The target is a HEAT repeat domain-containing protein from Armatimonadota, possibly a single domain of it: MNLPGLERAGGLLLILFGSRVWAKWRTARRERTALTTPLFDAVLLETVFVPRPQDGDDPDLLAEMRDTFRHLNRRAYAEEFWGLHTQLVALYEKLAEPQCATMRRALLRLLLVNDRWLQLVAAKACADLKMPEAVPLLRALLEPDTSPPADAADVRYRQELEQALATLTAPDANR

The starting design is a 63-residue helical minibinder: NEEFRRKYDELERLMAEDDPDFDEIYDVLVEMAEDYEDYSPEEKEELFELYKRIRRLYKRANQ

This is the structural model for those sequences.
Amino acid sequence: MNLPGLERAGGLLLILFGSRVWAKWRTARRERTALTTPLFDAVLLETVFVPRPQDGDDPDLLAEMRDTFRHLNRRAYAEEFWGLHTQLVALYEKLAEPQCATMRRALLRLLLVNDRWLQLVAAKACADLKMPEAVPLLRALLEPDTSPPADAADVRYRQELEQALATLTAPDANR
Amino acid sequence: NEEFRRKYDELERLMAEDDPDFDEIYDVLVEMAEDYEDYSPEEKEELFELYKRIRRLYKRANQ
Repeated sequence: MNLPGLERAGGLLLILFGSRVWAKWRTARRERTALTTPLFDAVLLETVFVPRPQDGDDPDLLAEMRDTFRHLNRRAYAEEFWGLHTQLVALYEKLAEPQCATMRRALLRLLLVNDRWLQLVAAKACADLKMPEAVPLLRALLEPDTSPPADAADVRYRQELEQALATLTAPDANR
Repeated sequence: NEEFRRKYDELERLMAEDDPDFDEIYDVLVEMAEDYEDYSPEEKEELFELYKRIRRLYKRANQ
């Protein structure tokens, strides 16, 4: 049995199947790409959701959060990721210390990484949880930037951060 | 606040390294932030400025 001919079968398949086969494969590849294209660099989750024993972090809670973020880190799940803060808040309301402190620290770490998707979920969660310690981080994220011109996603990003900051600094936020 | 100043000085040391360890930088910053409500208005502004410096450092390191 000679495998060299098999290794070159890809070239022969291109010749035999023509452009109609390639159009079908392009369509399937686009659908697969949306299912496999991440929203953000997954390495960032490994820096955020590492338990710090000196802080008393709950490693099981951090693993659950990390796995949830990792599962939703696909362009196909962008809408589900956009609403993730509501699931985090619902979970937080069922926790007690020290698990609540673990989640608060993780949310602050999400604000610290330079990724718009992660910062947005964290900002919305921090505002809903009334975390005043997020204020200086949100202020810094909203500082004027001389970077390239804003696109529509950047406008929405800034609007959401501004709303989170307004919620946390409103005089009647505690009523 | 002695604890704020100690952590501030630790952060400046970590930020000055040739290859900063951002995991450790973020750990110290989060610890400082947890005590936010105990800080003076001046210390709260220092924390805001410190975060801006850390963001700039991170962007340079990850260009």

The site is mostly helical. One stretch of the target presents Leu108 and Leu112 beside the positively charged Arg105 and Arg109. Another, from Pro132 to Leu141, offers largely nonpolar side chains, along with Glu133 and Arg139. Loops add Arg52, Asn114, Glu143 and Asp145. The binder meets this surface with its second and third helices.

Every structure and every change in binding described here is computed, not measured. Each trial makes a mutation in the incumbent, the best design so far, and is judged against it.

## Trial 1: Y36L

Tyr36, on the binder's second helix, rests against target Pro132, Glu133 and Pro136. With leucine there, the design is expected to be a much weaker binder, and no reliable pose emerges. Flat rings stack well on prolines, and a shorter, branched side chain probably covers them poorly.

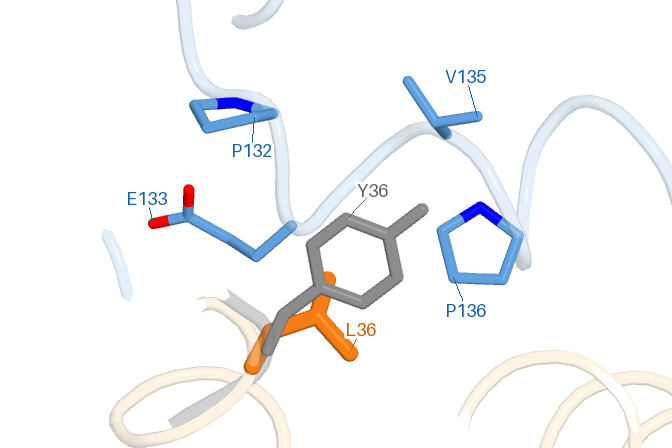
Y36L overlaid on the earlier pose near Pro132, Glu133 and Pro136, with the old side chain gray, the new one orange and target residues blue. The close-ups each come from a single predicted structure, whose polar contacts are dashed; the text follows the consensus of the predictions, so the two can differ.

## Trial 2: A33I

Binder Ala33, a turn earlier, only grazes target Leu108 and Glu133. The calculation strongly disfavors isoleucine and cannot place the binder with confidence. What looks like room to fill may be a close approach that only a small residue allows.

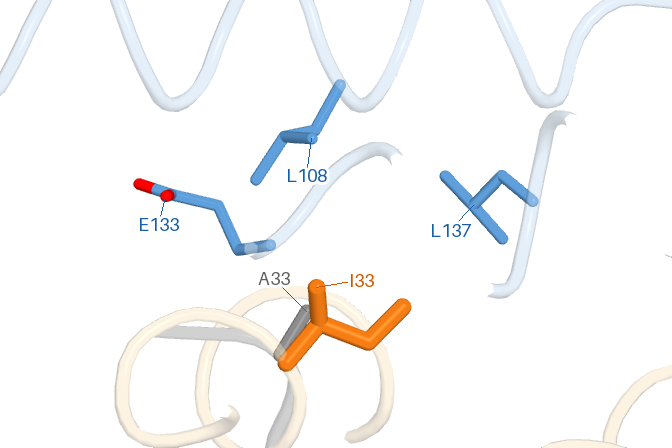
A33I with target Leu108, Glu133 and Leu137.

## Trial 3: V30F

Binder Val30 sits against target Arg105, Leu108 and Arg109, and becomes phenylalanine. A far weaker binder is expected, with no dependable pose. Valine is already closely surrounded, so a rigid ring likely pushes the helices apart.

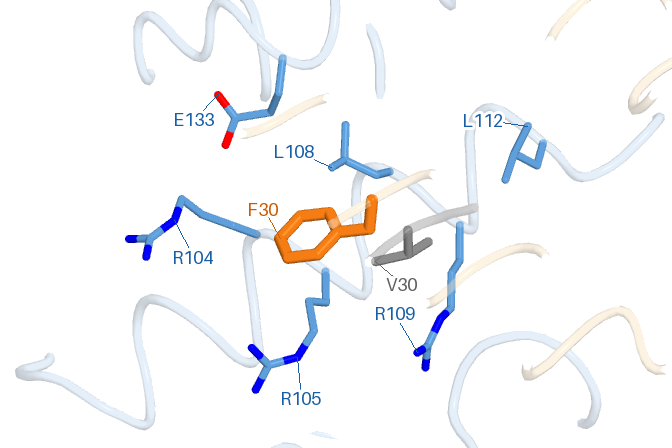
V30F among target Arg105, Leu108, Arg109 and Leu112.

## Trial 4: D23W

Asp23, early in the binder's second helix, touches target Thr47. Tryptophan leaves predicted binding about the same. Its ring reaches target Val48 and Val113 as well, and binder Tyr51 picks up target Pro136, but binder Asp27 loses its salt bridge to target Arg109. The gains and the loss may cancel, and Asp23 stays.

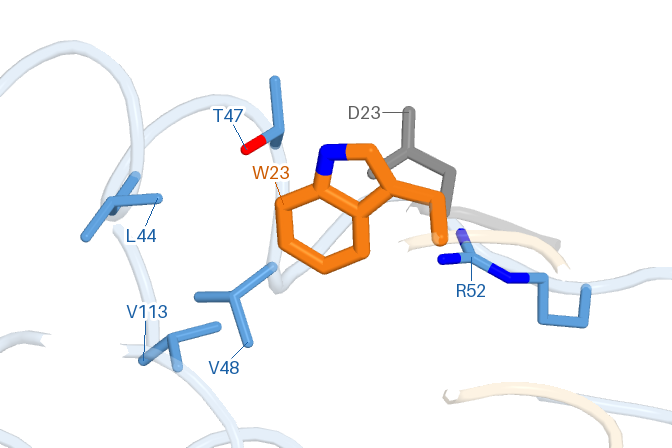
D23W near target Thr47, Val48 and Val113.

## Trial 5: E37L

Binder Glu37 leans on target Pro132 and is swapped for leucine. The calculation has no real preference. Leucine touches the same proline and nothing new, suggesting that charge matters little here. Glu37 is kept.

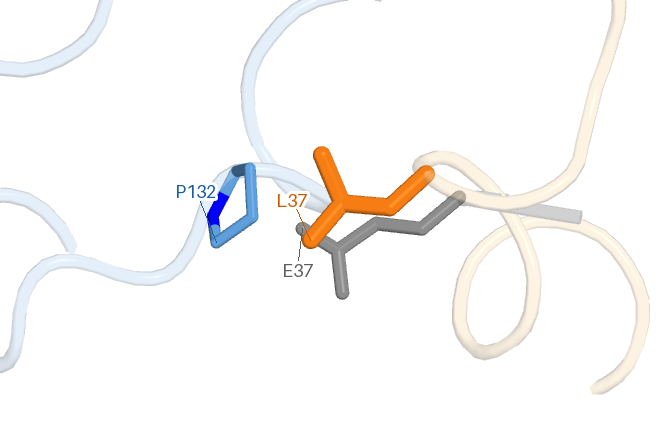
E37L beside target Pro132.

## Trial 6: E34R

Binder Glu34 lies along target Arg105 and forms a salt bridge with it. Arginine in its place is heavily disfavored by the calculation, and the pose becomes uncertain. The mutation sets one positive charge against another, so repulsion is a likely cause.

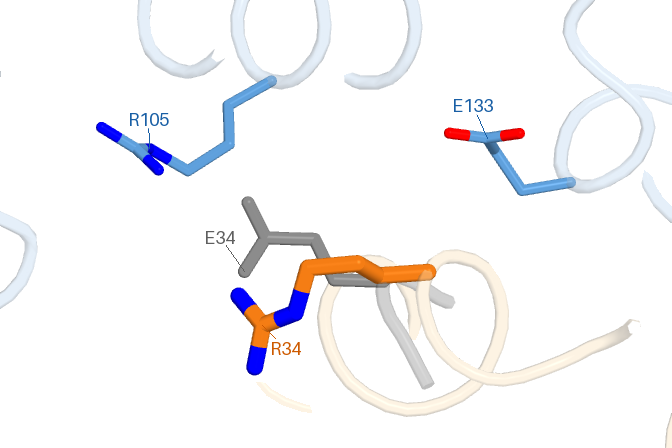
E34R with target Arg105 and Glu133.

## Trial 7: F48M

On the binder's third helix, Phe48 covers target Pro136, Arg139, Ala140 and Glu143. The methionine variant is expected to be a much weaker binder and has no trustworthy pose. Methionine is also nonpolar, but a slim, flexible chain probably cannot replace a broad ring.

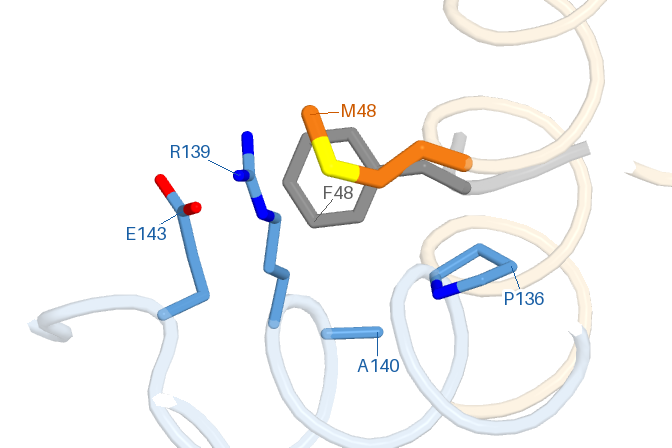
F48M against target Pro136, Arg139, Ala140 and Glu143.

## Trial 8: Y36F

This mutation removes only the hydroxyl from binder Tyr36, which contacts target Pro132, Glu133 and Pro136. It is strongly disfavored by the calculation, which finds no convincing pose. So a ring alone is not enough. Both replacements at this position lack the hydroxyl, hinting that it matters, though the modelled contacts show no hydrogen bond to explain why.

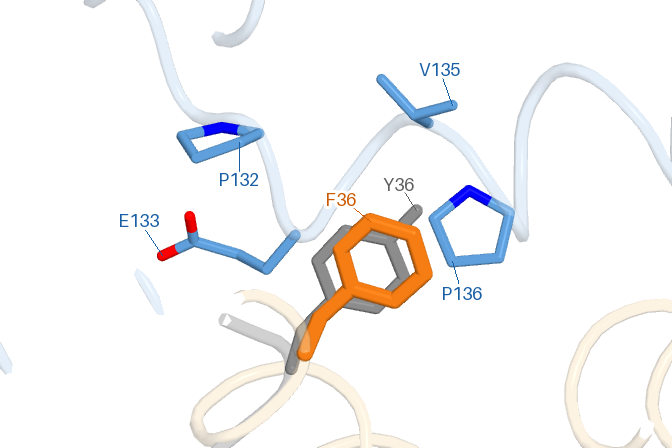
Y36F with target Pro132, Glu133, Val135 and Pro136.

## Trial 9: E45L

Glu45, on the binder's third helix, forms a salt bridge with target Arg139. Leucine is expected to make a far weaker binder, and the model cannot settle on a pose. Losing the arginine's charged partner is the simplest explanation.

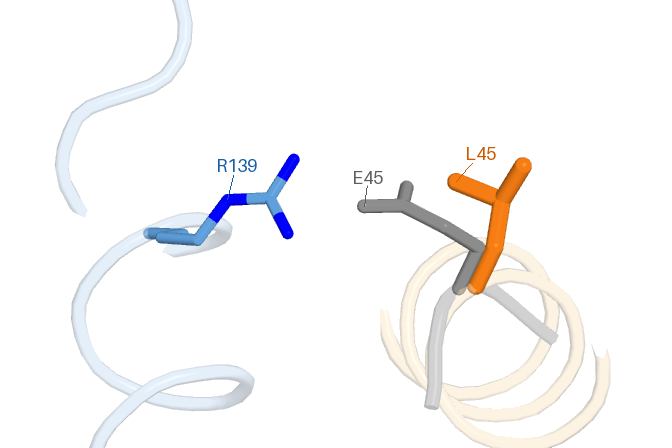
E45L overlaid on the earlier pose beside target Arg139.

## Trial 10: F48Y

Binder Phe48, lying across target Pro136, Arg139, Ala140 and Glu143, gains a hydroxyl. The result is expected to be a stronger binder and becomes the incumbent.

Tyr48 keeps the packing on target Pro136, Arg139 and Ala140 and hydrogen-bonds to Glu143. Elsewhere, binder Tyr51 shifts its contacts toward target Pro136, and binder Tyr26 loses a hydrogen bond to the backbone of target Leu112. A ring with a polar tip plausibly suits a nonpolar patch bordered by charges.

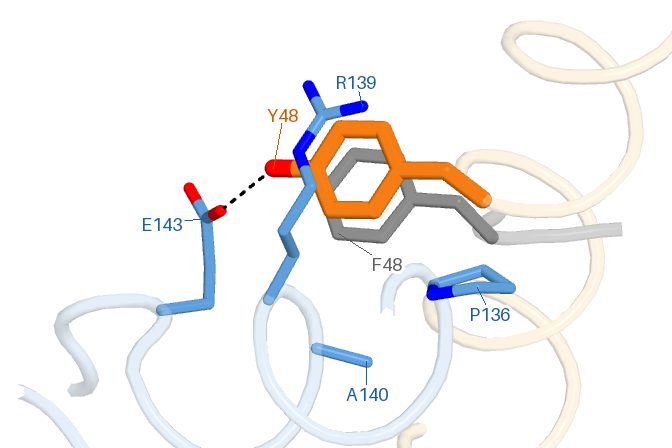
F48Y against target Pro136, Arg139, Ala140 and Glu143.

## Trial 11: A33R

Binder Ala33, in faint contact with target Leu108 and Glu133, now becomes arginine. The calculation disfavors this by a wide margin and offers no credible pose. Arginine could in principle pair with the target's glutamate, but its size, like isoleucine's, is probably the obstacle.

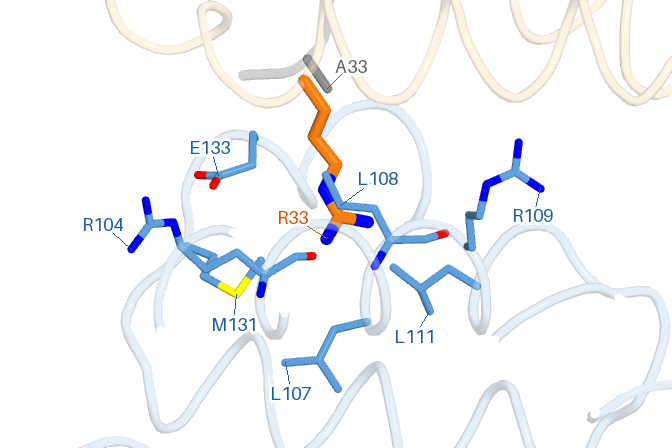
A33R overlaid on the earlier pose near target Arg104, Leu108 and Glu133.

## Trial 12: Y26L

Tyr26, on the binder's second helix, presses against target Leu112. With leucine, a much weaker binder is expected, and the docking is no longer dependable. Leucine against leucine is usually a comfortable pairing, so the difficulty may lie in the exact fit.

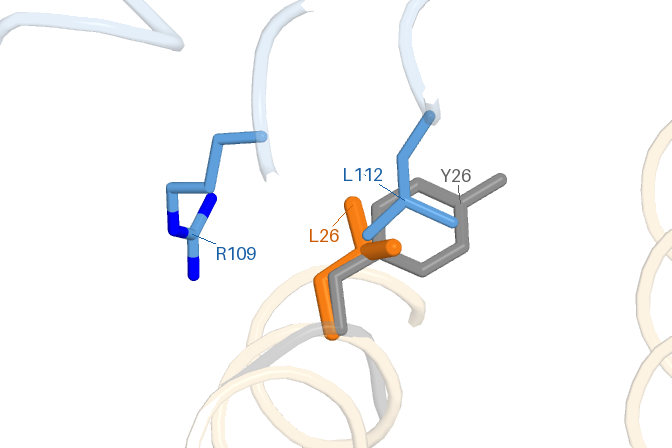
Y26L overlaid on the earlier pose near target Arg109 and Leu112.

## Trial 13: Y26I

The same binder tyrosine, next to target Leu112, changes to isoleucine. Predicted binding is essentially unchanged, and Tyr26 remains. Isoleucine holds the contact with target Leu112, while binder Tyr48 adds packing on target Glu143. A ring is apparently not required here, but the contacts do not explain why two isomers fare so differently.

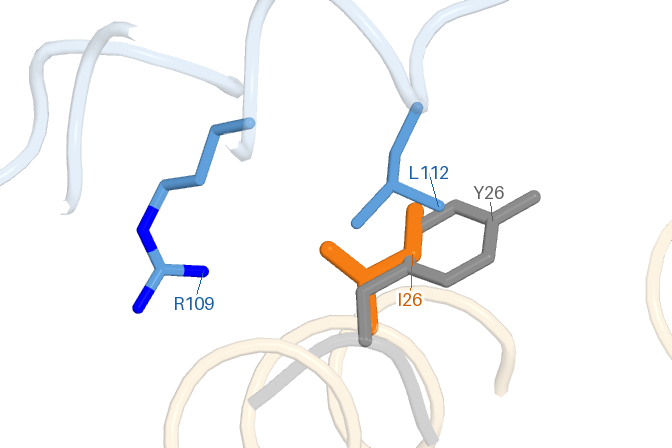
Y26I near target Arg109 and Leu112.

## Trial 14: Y58Q

Late in the binder's third helix, Tyr58 rests on the target's loop residue Asn114. Glutamine is favored by the calculation, and the incumbent now carries F48Y+Y58Q.

Gln58 merely brushes target Leu112 and Asn114, but binder Tyr26 regains its hydrogen bond to the backbone of target Leu112. Removing a bulky ring near the loop may let the rest of the binder seat better.

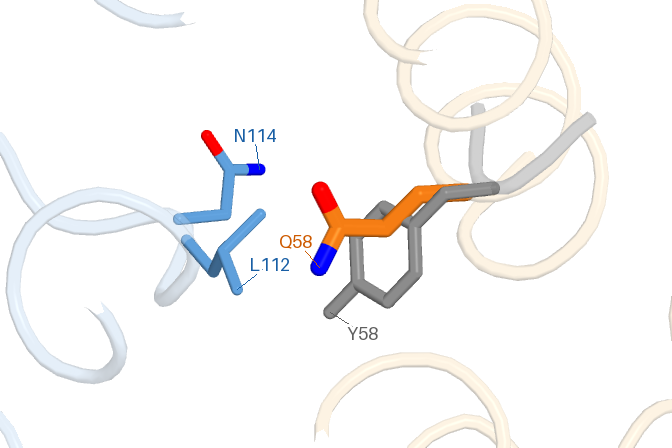
Y58Q beside target Leu112 and Asn114.

## Trial 15: Y51A

Tyr51, midway along the binder's third helix, contacts target Leu112, Pro136 and Leu137. Cutting it back to alanine gives a design expected to be a stronger binder, and the mutation joins the incumbent.

Ala51 only skims target Pro136, Leu137 and Ala140. However, binder Leu29 now reaches target Leu137 and binder Tyr36 reaches target Val135, while binder Arg55 loses touch with target Ala140. The tyrosine may have been a wedge that kept the second helix from settling in.

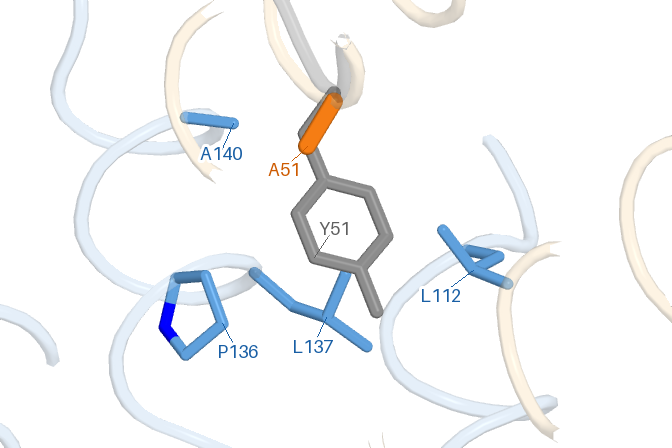
Y51A with target Leu112, Pro136, Leu137 and Ala140.

## Trial 16: A51V

The binder's new Ala51, lightly touching target Pro136, Leu137 and Ala140, grows to valine. The calculation rates the two about equally, so alanine stays.

Valine packs on target Leu137 and Ala140, and binder Arg55 recovers its contact with the latter. In exchange, binder Leu29 leaves target Leu137, Tyr26 loses its backbone hydrogen bond, and Asp23 loses a salt bridge it had formed with target Arg109. A little more bulk seems to trade second-helix contacts for third-helix ones.

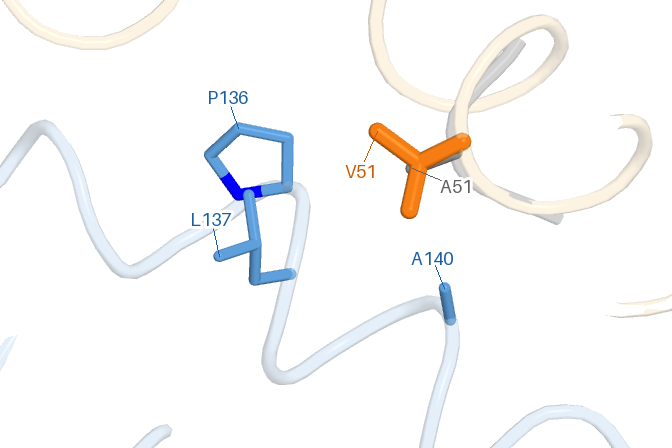
A51V with target Pro136, Leu137 and Ala140.

## Trial 17: E34Q

Binder Glu34, salt-bridged to target Arg105, becomes glutamine, similar in shape but uncharged. The variant is expected to bind about as well and is not carried forward. Gln34 still lies against the arginine without the salt bridge, and binder Tyr48 loses contact with target Pro136. The charge pair looks dispensable in this incumbent, which points to repulsion as the trouble with E34R.

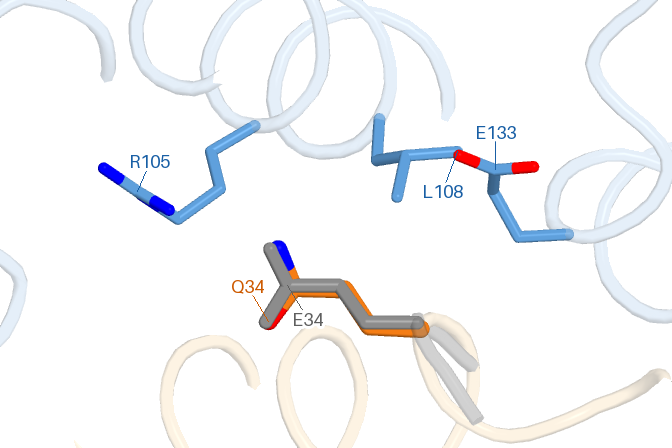
E34Q near target Arg105, Leu108 and Glu133.

## Trial 18: E34M

Methionine is next to replace binder Glu34 opposite target Arg105. It is neither favored nor disfavored by the calculation, so glutamate remains. Met34 spreads across target Ala101, Arg104, Arg105 and Leu108. Binder Val30 gains target Arg109, while binder Tyr36 loses target Val135. Wider packing brings no predicted advantage, perhaps only offsetting what is lost.

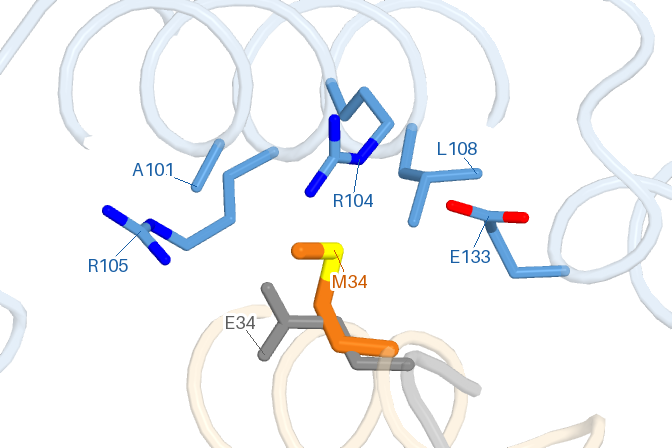
E34M among target Ala101, Arg104, Arg105 and Leu108.

## Trial 19: E37D

Binder Glu37, against target Pro132, is shortened to aspartate. Predicted binding holds steady, and the incumbent stands. Aspartate keeps the proline contact, as leucine did, so this position appears undemanding about both length and charge.

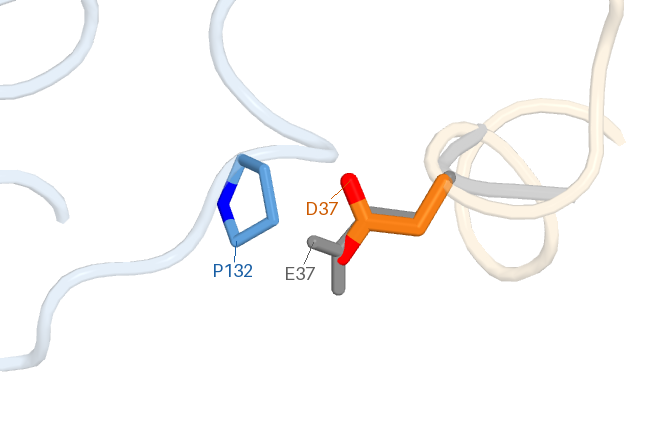
E37D beside target Pro132.

## The resulting design

The best design carries F48Y+Y51A+Y58Q: NEEFRRKYDELERLMAEDDPDFDEIYDVLVEMAEDYEDYSPEEKEELYELAKRIRRLQKRANQ

It is expected to be a much stronger binder than the starting design, and its interface is predicted with confidence. In this model, binder Tyr48 no longer shows its hydrogen bond to target Glu143, so that bond is a tentative explanation for its benefit. The glutamate instead forms salt bridges with binder Lys52 and Arg56.

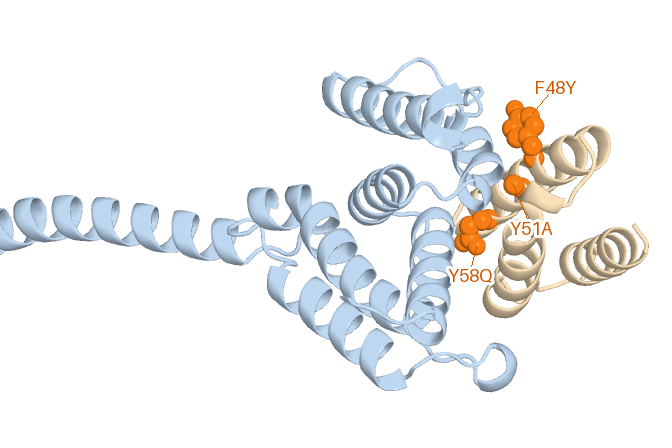
The whole final complex, with the target pale blue, the binder pale orange and the side chains that differ from the start as orange spheres.

## What this target wants

The predictions favor tyrosines at binder positions 36 and 48, on the target surface around Pro136. Phenylalanine or leucine at 36 and methionine at 48 are strongly disfavored. Near target Leu108 and Leu112, they favor compact Val30 and Ala33, with tyrosine or isoleucine, but not leucine, at 26. Smaller residues also beat tyrosine on the third helix: alanine or valine at 51, and glutamine at 58.

Around this core, the modelled interface pairs opposite charges. Binder Asp23 and Asp27 meet target Arg109, while binder Lys52, Arg56 and Lys59 face the acidic loop holding Glu143 and Asp145. The predictions favor keeping binder Glu45 opposite target Arg139. Position 34 accepts glutamate, glutamine or methionine, and positions 23 and 37 tolerate the changes tried. The clearest things to avoid, by these calculations, are extra bulk at 30 and 33, loss of the rings at 36 and 48, and a positive charge facing target Arg105.